# An antibody interface on a STAS/SEC14 domain protein

The target is a STAS/SEC14 domain-containing protein from Rhodobacterales, possibly just one domain of it, and the binder is an antibody Fv. Every structure and binding effect described here comes from computation, and none has been measured.

Target: MPTSYSILSDRDLAVVVYEGEISVAERAELIAAVVRHRSFRPDQMHLVDLSAVTGWETALESAVSPGEVRQDWMRQNRQTLCVYYAPTETARALAGVLAKAWEGNPGVVPLVLDDEAEALAILGQTEMRVAELPRAA

Starting design: VH: QVQLVESGPGLVQPSQSLSITCTVSGFKLKYFGIHWVRQSPGKGLEWLGVIWNNGNTDYNAAFISRLSITKDNSKSQVFFKMNSLQPNDTAVYYCDRENNGRGNVFYWGQGTLVTVSA VL: DVLMTQSPLSLPVSLGDQASISCRSSQTLVNSNGVTYLEWYLQKPGQSPKLLIYKASIRPYGVPDRFSGSGSGTDFTLKISRVEAEDLGVYYCFQDYSDSYTFGGGTKLEIK

Backbone model:
């Protein structure tokens, strides 16, 4: 199943859904697509849904590094959230790998949460499930 | 439910120090920054400073010489201390939770009035 | 410090009117990332301020769509398309662009 994304501009929220086994190439292509999207804003909140992840390419662990995300994409004097929804042990382990991208970035707070409603609530969303979020046009 | 409650002395003598405790509930202090703002008739709303989720602080330059903000994540408490108060420091003092770019509610405390006698 | 100047200081209206409140900053609020760091708050009588608009134009969830923010650089406007009684109070602009955040002086929206 393909990894997907939606940018909900009126909610200041980017939603990323990973499925199956995640490769270095697949992640790189997703990031490039998100950054090029006309609705992308550098300091948007992020929801990363890892609930359908079954594994990842071992090389991903070294490919994700501190400073990978451009500092000038995020504001430096106020913080935003990047929430990894990770209900399984596999998803939580991958969240730990992916969160390394934010190390040393004072503008982003990476959170790993195992409850779907809590992950949405901390991002200020009233929906109880990710599938209930509106689709971007 | 998210709450912030300020607890302060009410009355302060000139030249003394002000200490206010902000006690939070409904969220974990280690994930959110806490701002301090005061409101007075003469100066309206003034931002005083912030303690970030990681414990780093930023202060309004006008207050940096006399203001200290610290916290204890395990007690869900943020501590505001300001030295050398004068009558024009009389205001309602608020703590509020950082709105991380968006929220369906921006969470301010109820405020605590601090009067510096003339 | 970034100086934030609001106008008018008082805005008398009739219910149902359109209202427009201005805010000017002493320097640009547009960050190198292209984002404008300007917020609007409403303080109703006896209440703490509440966020209406952030990043100059984005409404948080739950804020009525009759509120809209616009502007860039140093000149900003909050518009209320049809004023309701619950909209009365003091409106503040706020910049979180610089390391030392500042509020405007406020605009009181009140009945004629």
């Amino acid at each position: 199943m393909p990894t997907s994304y939606s940018i909900l501009s009126d909610r200041d929220l980017a939603v990323v859904v990973y499925e199956g086994e995640i490769s270095v190439a697949e992640r790189a292509e997703l990031i490039a697509a998100v950054v090029r999207h006309r609705s992308f804003r550098p300091d948007q909140m992020h929801l990363v849904d890892l609930s359908a992840v079954t594994g990842w390419e071992t090389a991903l662990e070294s490919a994700v590094s501190p400073g990978e995300v451009r500092q000038d994409w995020m504001r430096q004097n106020r913080q935003t959230l990047c929430v990894y929804y990770a209900p399984t042990e596999t998803a939580r382990a991958l969240a730990g790998v992916l969160a390394k991208a934010w190390e040393g970035n004072p503008g982003v707070v990476p959170l790993v949460l195992d409850d779907e409603a809590e992950a949405l609530a901390i991002l200020g969303q009233t929906e109880m499930r990710v599938a209930e979020l509106p689709r971007a046009a | 439910q998210v709450q912030l409650v300020e607890s302060g002395p009410g009355l302060v003598q000139p030249s003394q120090s002000l200490s206010i405790t902000c006690t939070v509930s409904g969220f974990k202090l280690k994930y959110f920054g806490i701002h301090w703002v005061r409101q007075s008739p003469g100066k309206g709303l003034e931002w005083l400073g912030v303690i970030w989720n990681n414990g780093n602080t930023d202060y309004n330059a006008a207050f940096i010489s006399r203001l200290s903000i610290t916290k204890d994540n395990s007690k869900s408490q943020v501590f505001f201390k300001m030295n050398s108060l004068q009558p024009n420091d009389t205001a309602v003092y608020y703590c509020d939770r950082e709105n991380n770019g968006r929220g369906n509610v921006f969470y301010w405390g109820q405020g605590t009035l601090v009067t510096v006698s003339a | 410090d970034v100086l934030m100047t609001q106008s008018p200081l008082s805005l008398p209206v009739s219910l149902g009117d359109q209202a427009s409140i201005s805010c000017r900053s002493s320097q640009t609020l547009v960050n190198s990332n292209g984002v404008t760091y300007l917020e609007w708050y409403l303080q109703k009588p006896g209440q703490s301020p509440k966020l209406l608009i952030y990043k100059a134009s984005i409404r948080p969830y739950g804020v009525p769509d009759r509120f809209s923010g616009s502007g860039s650089g140093t000149d900003f406007t909050l518009k209320i398309s049809r004023v309701e009684a619950e909209d009365l109070g003091v409106y503040y602009c706020f910049q979180d662009y610089s390391d030392s955040y500042t509020f405007g002086g406020g605009t009181k929206l009140e009945i004629k």

Binder residues carry HC for the heavy chain or LC for the light chain, and residues without a prefix belong to the target. Numbering is sequential along each chain, not by an antibody scheme.

The starting design sits over the target loop from R75 to Q79. HC E98, LC E39 and LC D96 form salt bridges with R78, while HC W52 and LC Y101 flank N77. CDR-L1 meets P42, D43 and W73, CDR-L2 lies against D12, and CDR-H1 reaches the hydrophobic L111 and I122. Each step is compared with the parent sequence, the best design up to that point.

## Near R11 and along CDR-L1

The first step combines W to F at HC position 52, R to H at HC position 102 and I to L at LC position 58. HC W52 lies against N77, R78 and Q79, and LC I58 against D12. HC R102 touches R11, D12 and M45 and hydrogen-bonds to the R11 backbone, which puts like charges close together.

The combination is predicted to improve binding and becomes the parent sequence. HC F52 keeps N77, HC H102 keeps R11 and LC L58 keeps D12. A mostly neutral histidine may ease repulsion from R11, though no single replacement can be credited.

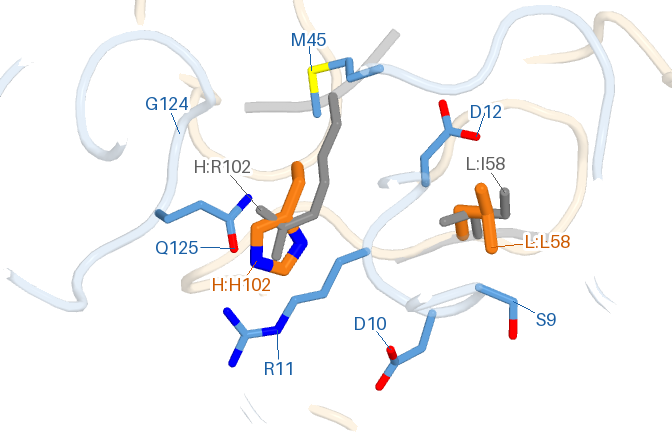
R to H at HC position 102 and I to L at LC position 58 near R11, D12 and M45, with old side chains gray, new ones orange and target residues blue. Each close-up shows one of several predicted models, with close polar atoms joined by dashes; the discussion ignores those that don't recur across predictions.

Next comes Y to V at LC position 37, where the tyrosine hydrogen-bonds to D43 and rests against R75. This is expected to reduce affinity sharply, and the parent sequence stays. The model no longer places the antibody reliably, probably because valine has neither the reach nor the hydroxyl to span those residues.

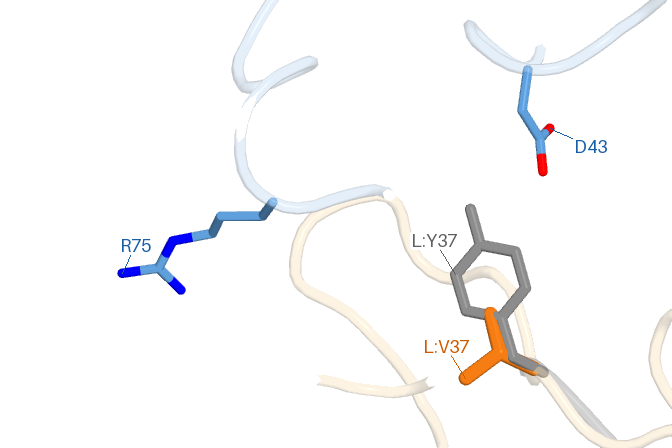
Y to V at LC position 37, beside D43 and R75.

The third step is N to F at LC position 33. The asparagine touches P42 and W73 and hydrogen-bonds to the W73 backbone. The replacement is expected to enhance affinity and is carried forward. LC F33 covers F40 as well as P42 and W73, its backbone hydrogen-bonds to R41, and HC W47 now meets N77. This patch of proline and aromatic rings seems to suit a nonpolar ring better than a small amide.

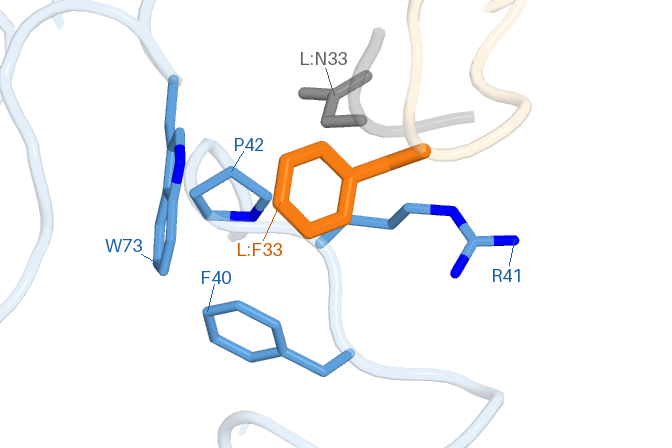
N to F at LC position 33 among F40, R41, P42 and W73, with the old binder laid onto the new pose.

Step four makes E to S at HC position 98, H to R at HC position 102 and Y to L at LC position 37. HC E98 pairs with R78 and hydrogen-bonds to the Q79 backbone, HC H102 touches R11, and LC Y37 spans D43 and R75.

Together they are predicted to impair binding severely, and none is kept. HC S98 touches R78 without a salt bridge, HC R102 again brings positive charge near R11, and LC L37 has no lasting contact. Any of these could contribute, and new backbone hydrogen bonds to Q79 apparently cannot compensate.

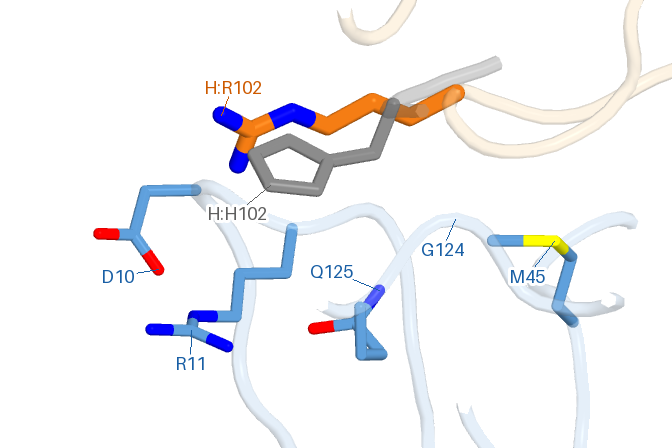
H to R at HC position 102, near D10, R11 and M45.

The fifth step brings D to E at HC position 58, F to Y at LC position 33 and Y to V at LC position 37. The old residues contact N77, the patch around P42, and D43 with R75, respectively. The set is expected to reduce affinity greatly and is dropped. No dependable pose emerges. The valine was already damaging alone, so this says little about its companions.

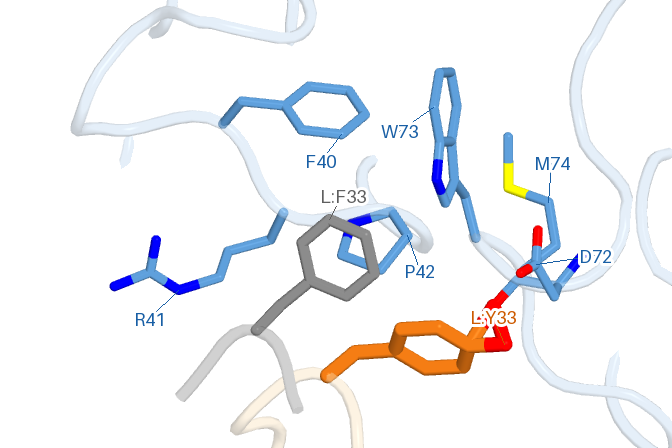
F to Y at LC position 33, near F40, P42 and W73.

## The heavy-chain loops and their light-chain neighbors

Step six joins F to Y at HC position 52, N to D at HC position 104 and Y to F at LC position 54. HC F52 lies against N77 and Q79, HC N104 grazes I122 and G124, and LC Y54 rests on D12.

The result is predicted to impair binding markedly, leaving the parent sequence in place. Yet HC Y52 adds hydrogen bonds to N77, LC F54 still touches D12, and HC D104 still grazes G124. The contacts do not explain the loss.

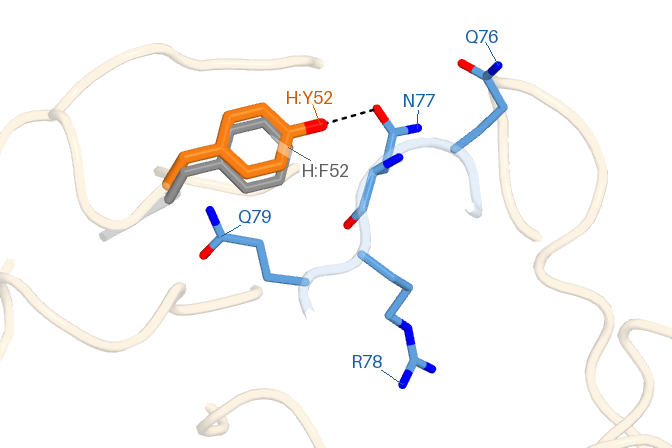
F to Y at HC position 52, beside Q76, N77, R78 and Q79.

In step seven, G to A at HC position 103 accompanies Y to V at LC position 37 and Y to H at LC position 61. HC G103 brushes L123 and G124, LC Y37 holds D43 and R75, and LC Y61 touches T126. This variant is expected to reduce affinity steeply and is set aside. Its placement is uncertain, and the valine alone could account for that.

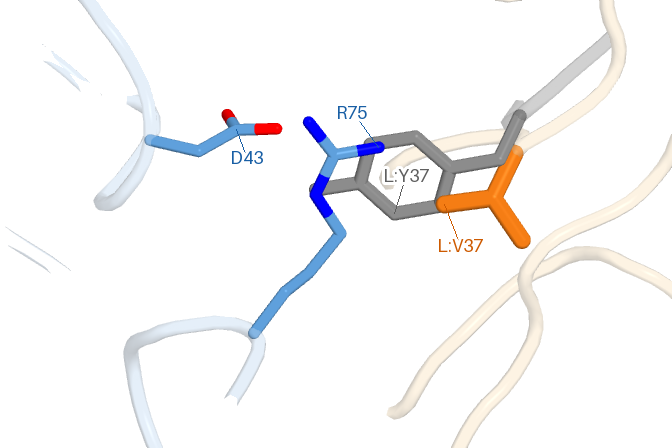
Y to V at LC position 37, shown with D43 and R75.

Step eight tries Y to R at HC position 31, D to E at HC position 58 and Y to R at LC position 37. The outgoing residues touch L111, N77, and D43 with R75, respectively. These replacements are predicted to impair binding heavily and are not retained.

HC R31 still touches L111 and LC R37 forms a salt bridge with D43, but the pose shifts. HC W47, HC F52 and HC E58 all lose hold of N77. Pairing with D43 may not be enough to replace a tyrosine that also lies against the positive R75.

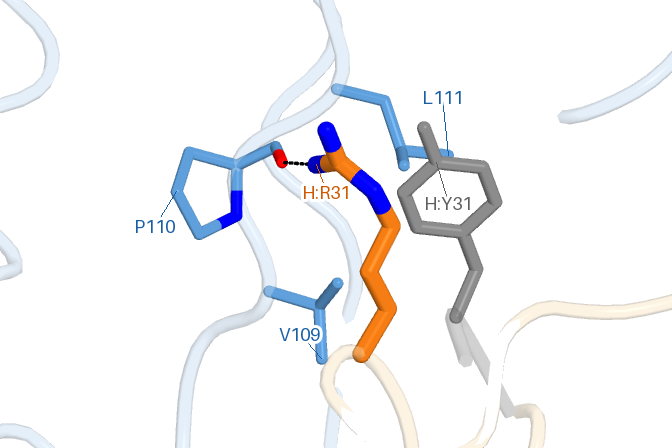
Y to R at HC position 31, near V109, P110 and L111.

The ninth step is H to S at HC position 102, where the histidine rests on R11. It is expected to reduce affinity, so histidine stays. HC S102 touches M45 instead. Serine avoids charge repulsion too, but may be too small to fill the space beside R11.

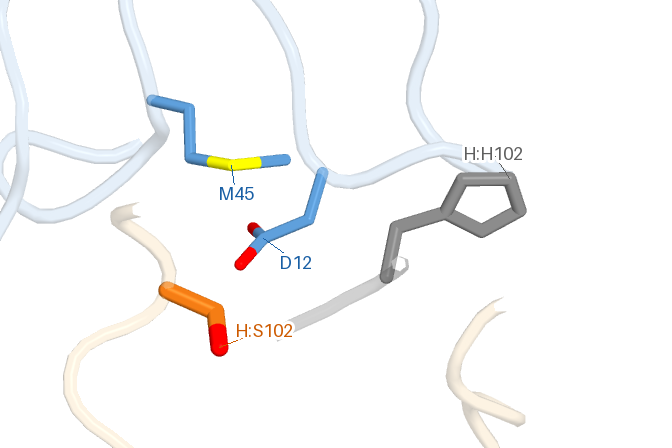
H to S at HC position 102 near D12 and M45, with the old binder laid onto the new pose.

Step ten combines Y to I at HC position 31, V to Q at LC position 35 and D to S at LC position 99. HC Y31 touches L111, LC V35 touches R41, and the LC D99 backbone hydrogen-bonds to N77. Predicted binding is essentially unchanged, and the parent sequence stands.

Those contacts all survive. LC Q35 adds a hydrogen bond to D43 and LC S99 reaches Q76, while the heavy chain loses contact with L81, V109 and R11. The positions may be tolerant, or gains and losses may cancel.

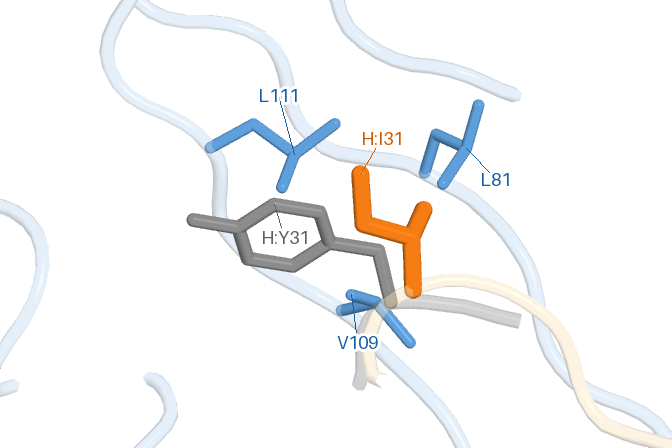
Y to I at HC position 31, near L81, V109 and L111.

## The R75 to Q79 loop and its surroundings

Step eleven is D to W at LC position 96, whose aspartate forms salt bridges with R75 and R78. The replacement is predicted to impair binding drastically and is discarded. The model finds no convincing pose. Tryptophan removes a negative charge between arginines and adds bulk, and either could be disruptive.

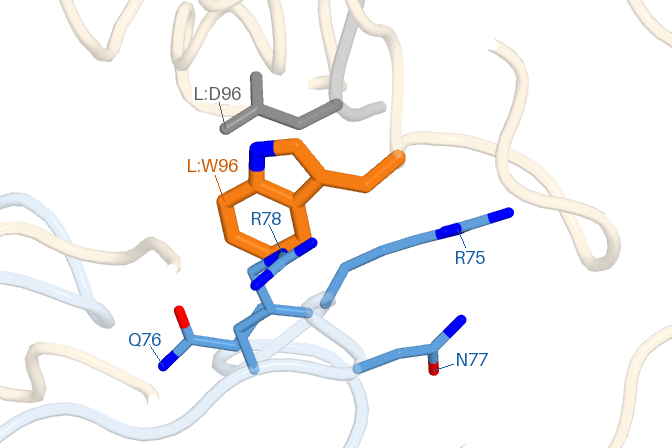
D to W at LC position 96, beside R75, Q76, N77 and R78.

Step twelve makes Y to G at HC position 31, G to R at HC position 33 and Y to R at LC position 54. HC Y31 touches L111, HC G33 skims Q79, and LC Y54 lies on D12. The trio is expected to reduce affinity substantially and is left behind. With no reliable pose, the cause is unclear, though lost rings and added positive charge on an arginine-rich surface are plausible suspects.

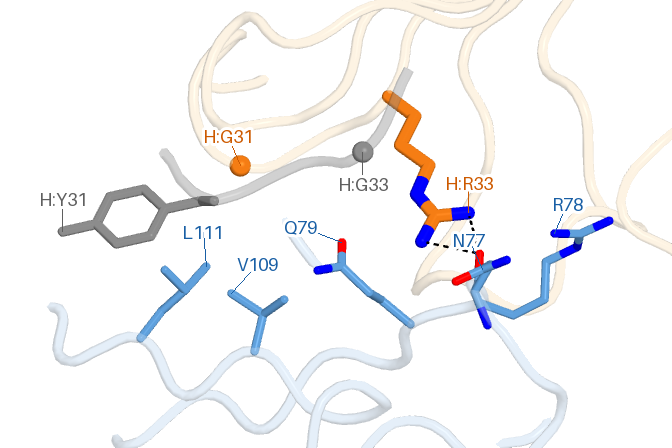
Y to G at HC position 31 and G to R at HC position 33, near R78, Q79 and L111.

Step thirteen is F to I at LC position 33, where the ring covers F40, P42 and W73 and the backbone bonds to R41. This is predicted to impair binding, and phenylalanine remains. LC I33 keeps P42 and W73 but loses F40 and the R41 bond. Like asparagine, it falls short of F40, suggesting that reach and shape matter alongside hydrophobicity.

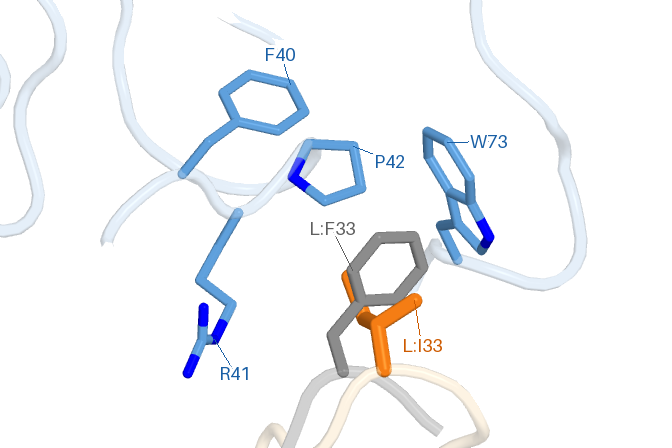
F to I at LC position 33, among F40, R41, P42 and W73.

Step fourteen makes D to N at HC position 58, where the aspartate touches N77. It is expected to enhance affinity and enters the parent sequence. HC N58 hydrogen-bonds to N77 and the Q76 backbone. The amide is about the same size as the carboxylate but can donate hydrogen bonds, which likely suits this polar turn.

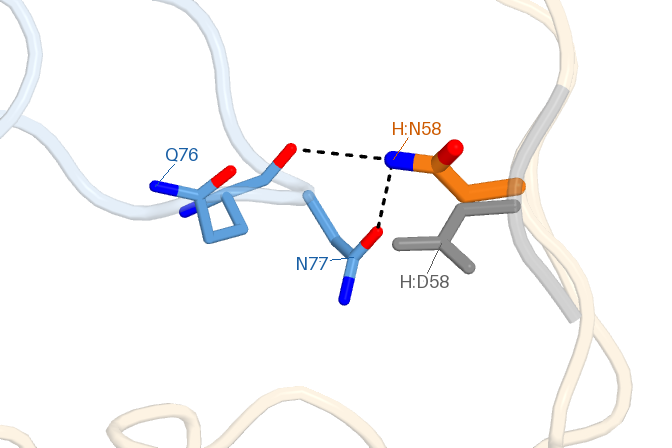
D to N at HC position 58, beside Q76 and N77.

Step fifteen is L to F at LC position 58, where leucine rests on D12. The larger residue is predicted to impair binding strongly and is not adopted. LC F58 extends to S9 and D10, and LC K55 gains a hydrogen bond to the D43 backbone, but HC N53 loses its backbone bond to Q79. The ring may nudge the antibody out of position, though the contacts hardly explain so large a loss.

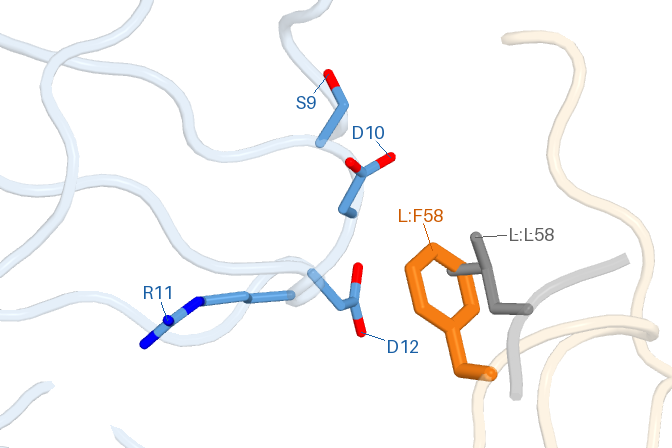
L to F at LC position 58, near S9, D10, R11 and D12.

Step sixteen is N to G at HC position 99, which only brushes R78. This is expected to reduce affinity, so asparagine is kept. HC G99 makes faint contact with R78 and Q79, offering no clear explanation. Glycine may simply make CDR-H3 too flexible.

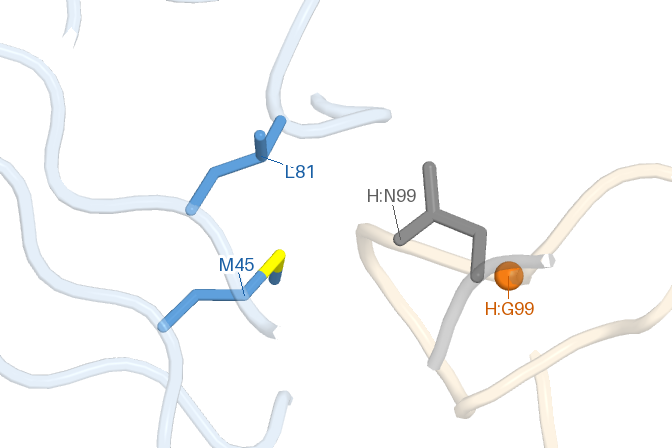
N to G at HC position 99, shown with M45 and L81.

## The complete interface

The best design is the one from step fourteen, carrying HC F52, HC N58, HC H102, LC F33 and LC L58. It is predicted to bind far better than the starting design, with a confidently modelled interface.

Final design: VH: QVQLVESGPGLVQPSQSLSITCTVSGFKLKYFGIHWVRQSPGKGLEWLGVIFNNGNTNYNAAFISRLSITKDNSKSQVFFKMNSLQPNDTAVYYCDRENNGHGNVFYWGQGTLVTVSA VL: DVLMTQSPLSLPVSLGDQASISCRSSQTLVNSFGVTYLEWYLQKPGQSPKLLIYKASLRPYGVPDRFSGSGSGTDFTLKISRVEAEDLGVYYCFQDYSDSYTFGGGTKLEIK

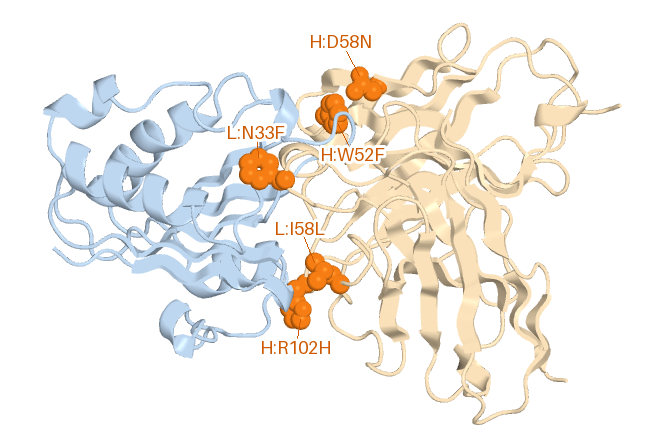
The final complex, with the target pale blue, the binder pale orange and side chains that differ from the start as orange spheres.

## What this target wants from a binder

The predictions favor acidic side chains around R75 and R78, supplied by LC D96, LC E39 and HC E98, with LC D96 the only one tested alone. They favor tyrosine at LC position 37 to span D43 and R75, since every variant lacking it is predicted to bind much worse.

The F40, P42 and W73 patch appears to prefer phenylalanine at LC position 33, and the Q76 and N77 turn a short amide at HC position 58. Histidine at HC position 102 is favored over serine beside R11, and a moderate aliphatic residue at LC position 58 over a ring beside D12.

The predictions argue against tryptophan at LC position 96, glycine at HC position 99 and, more tentatively, positive charge near R11. Extra contacts alone are a poor guide, because several variants gain them while losing predicted affinity.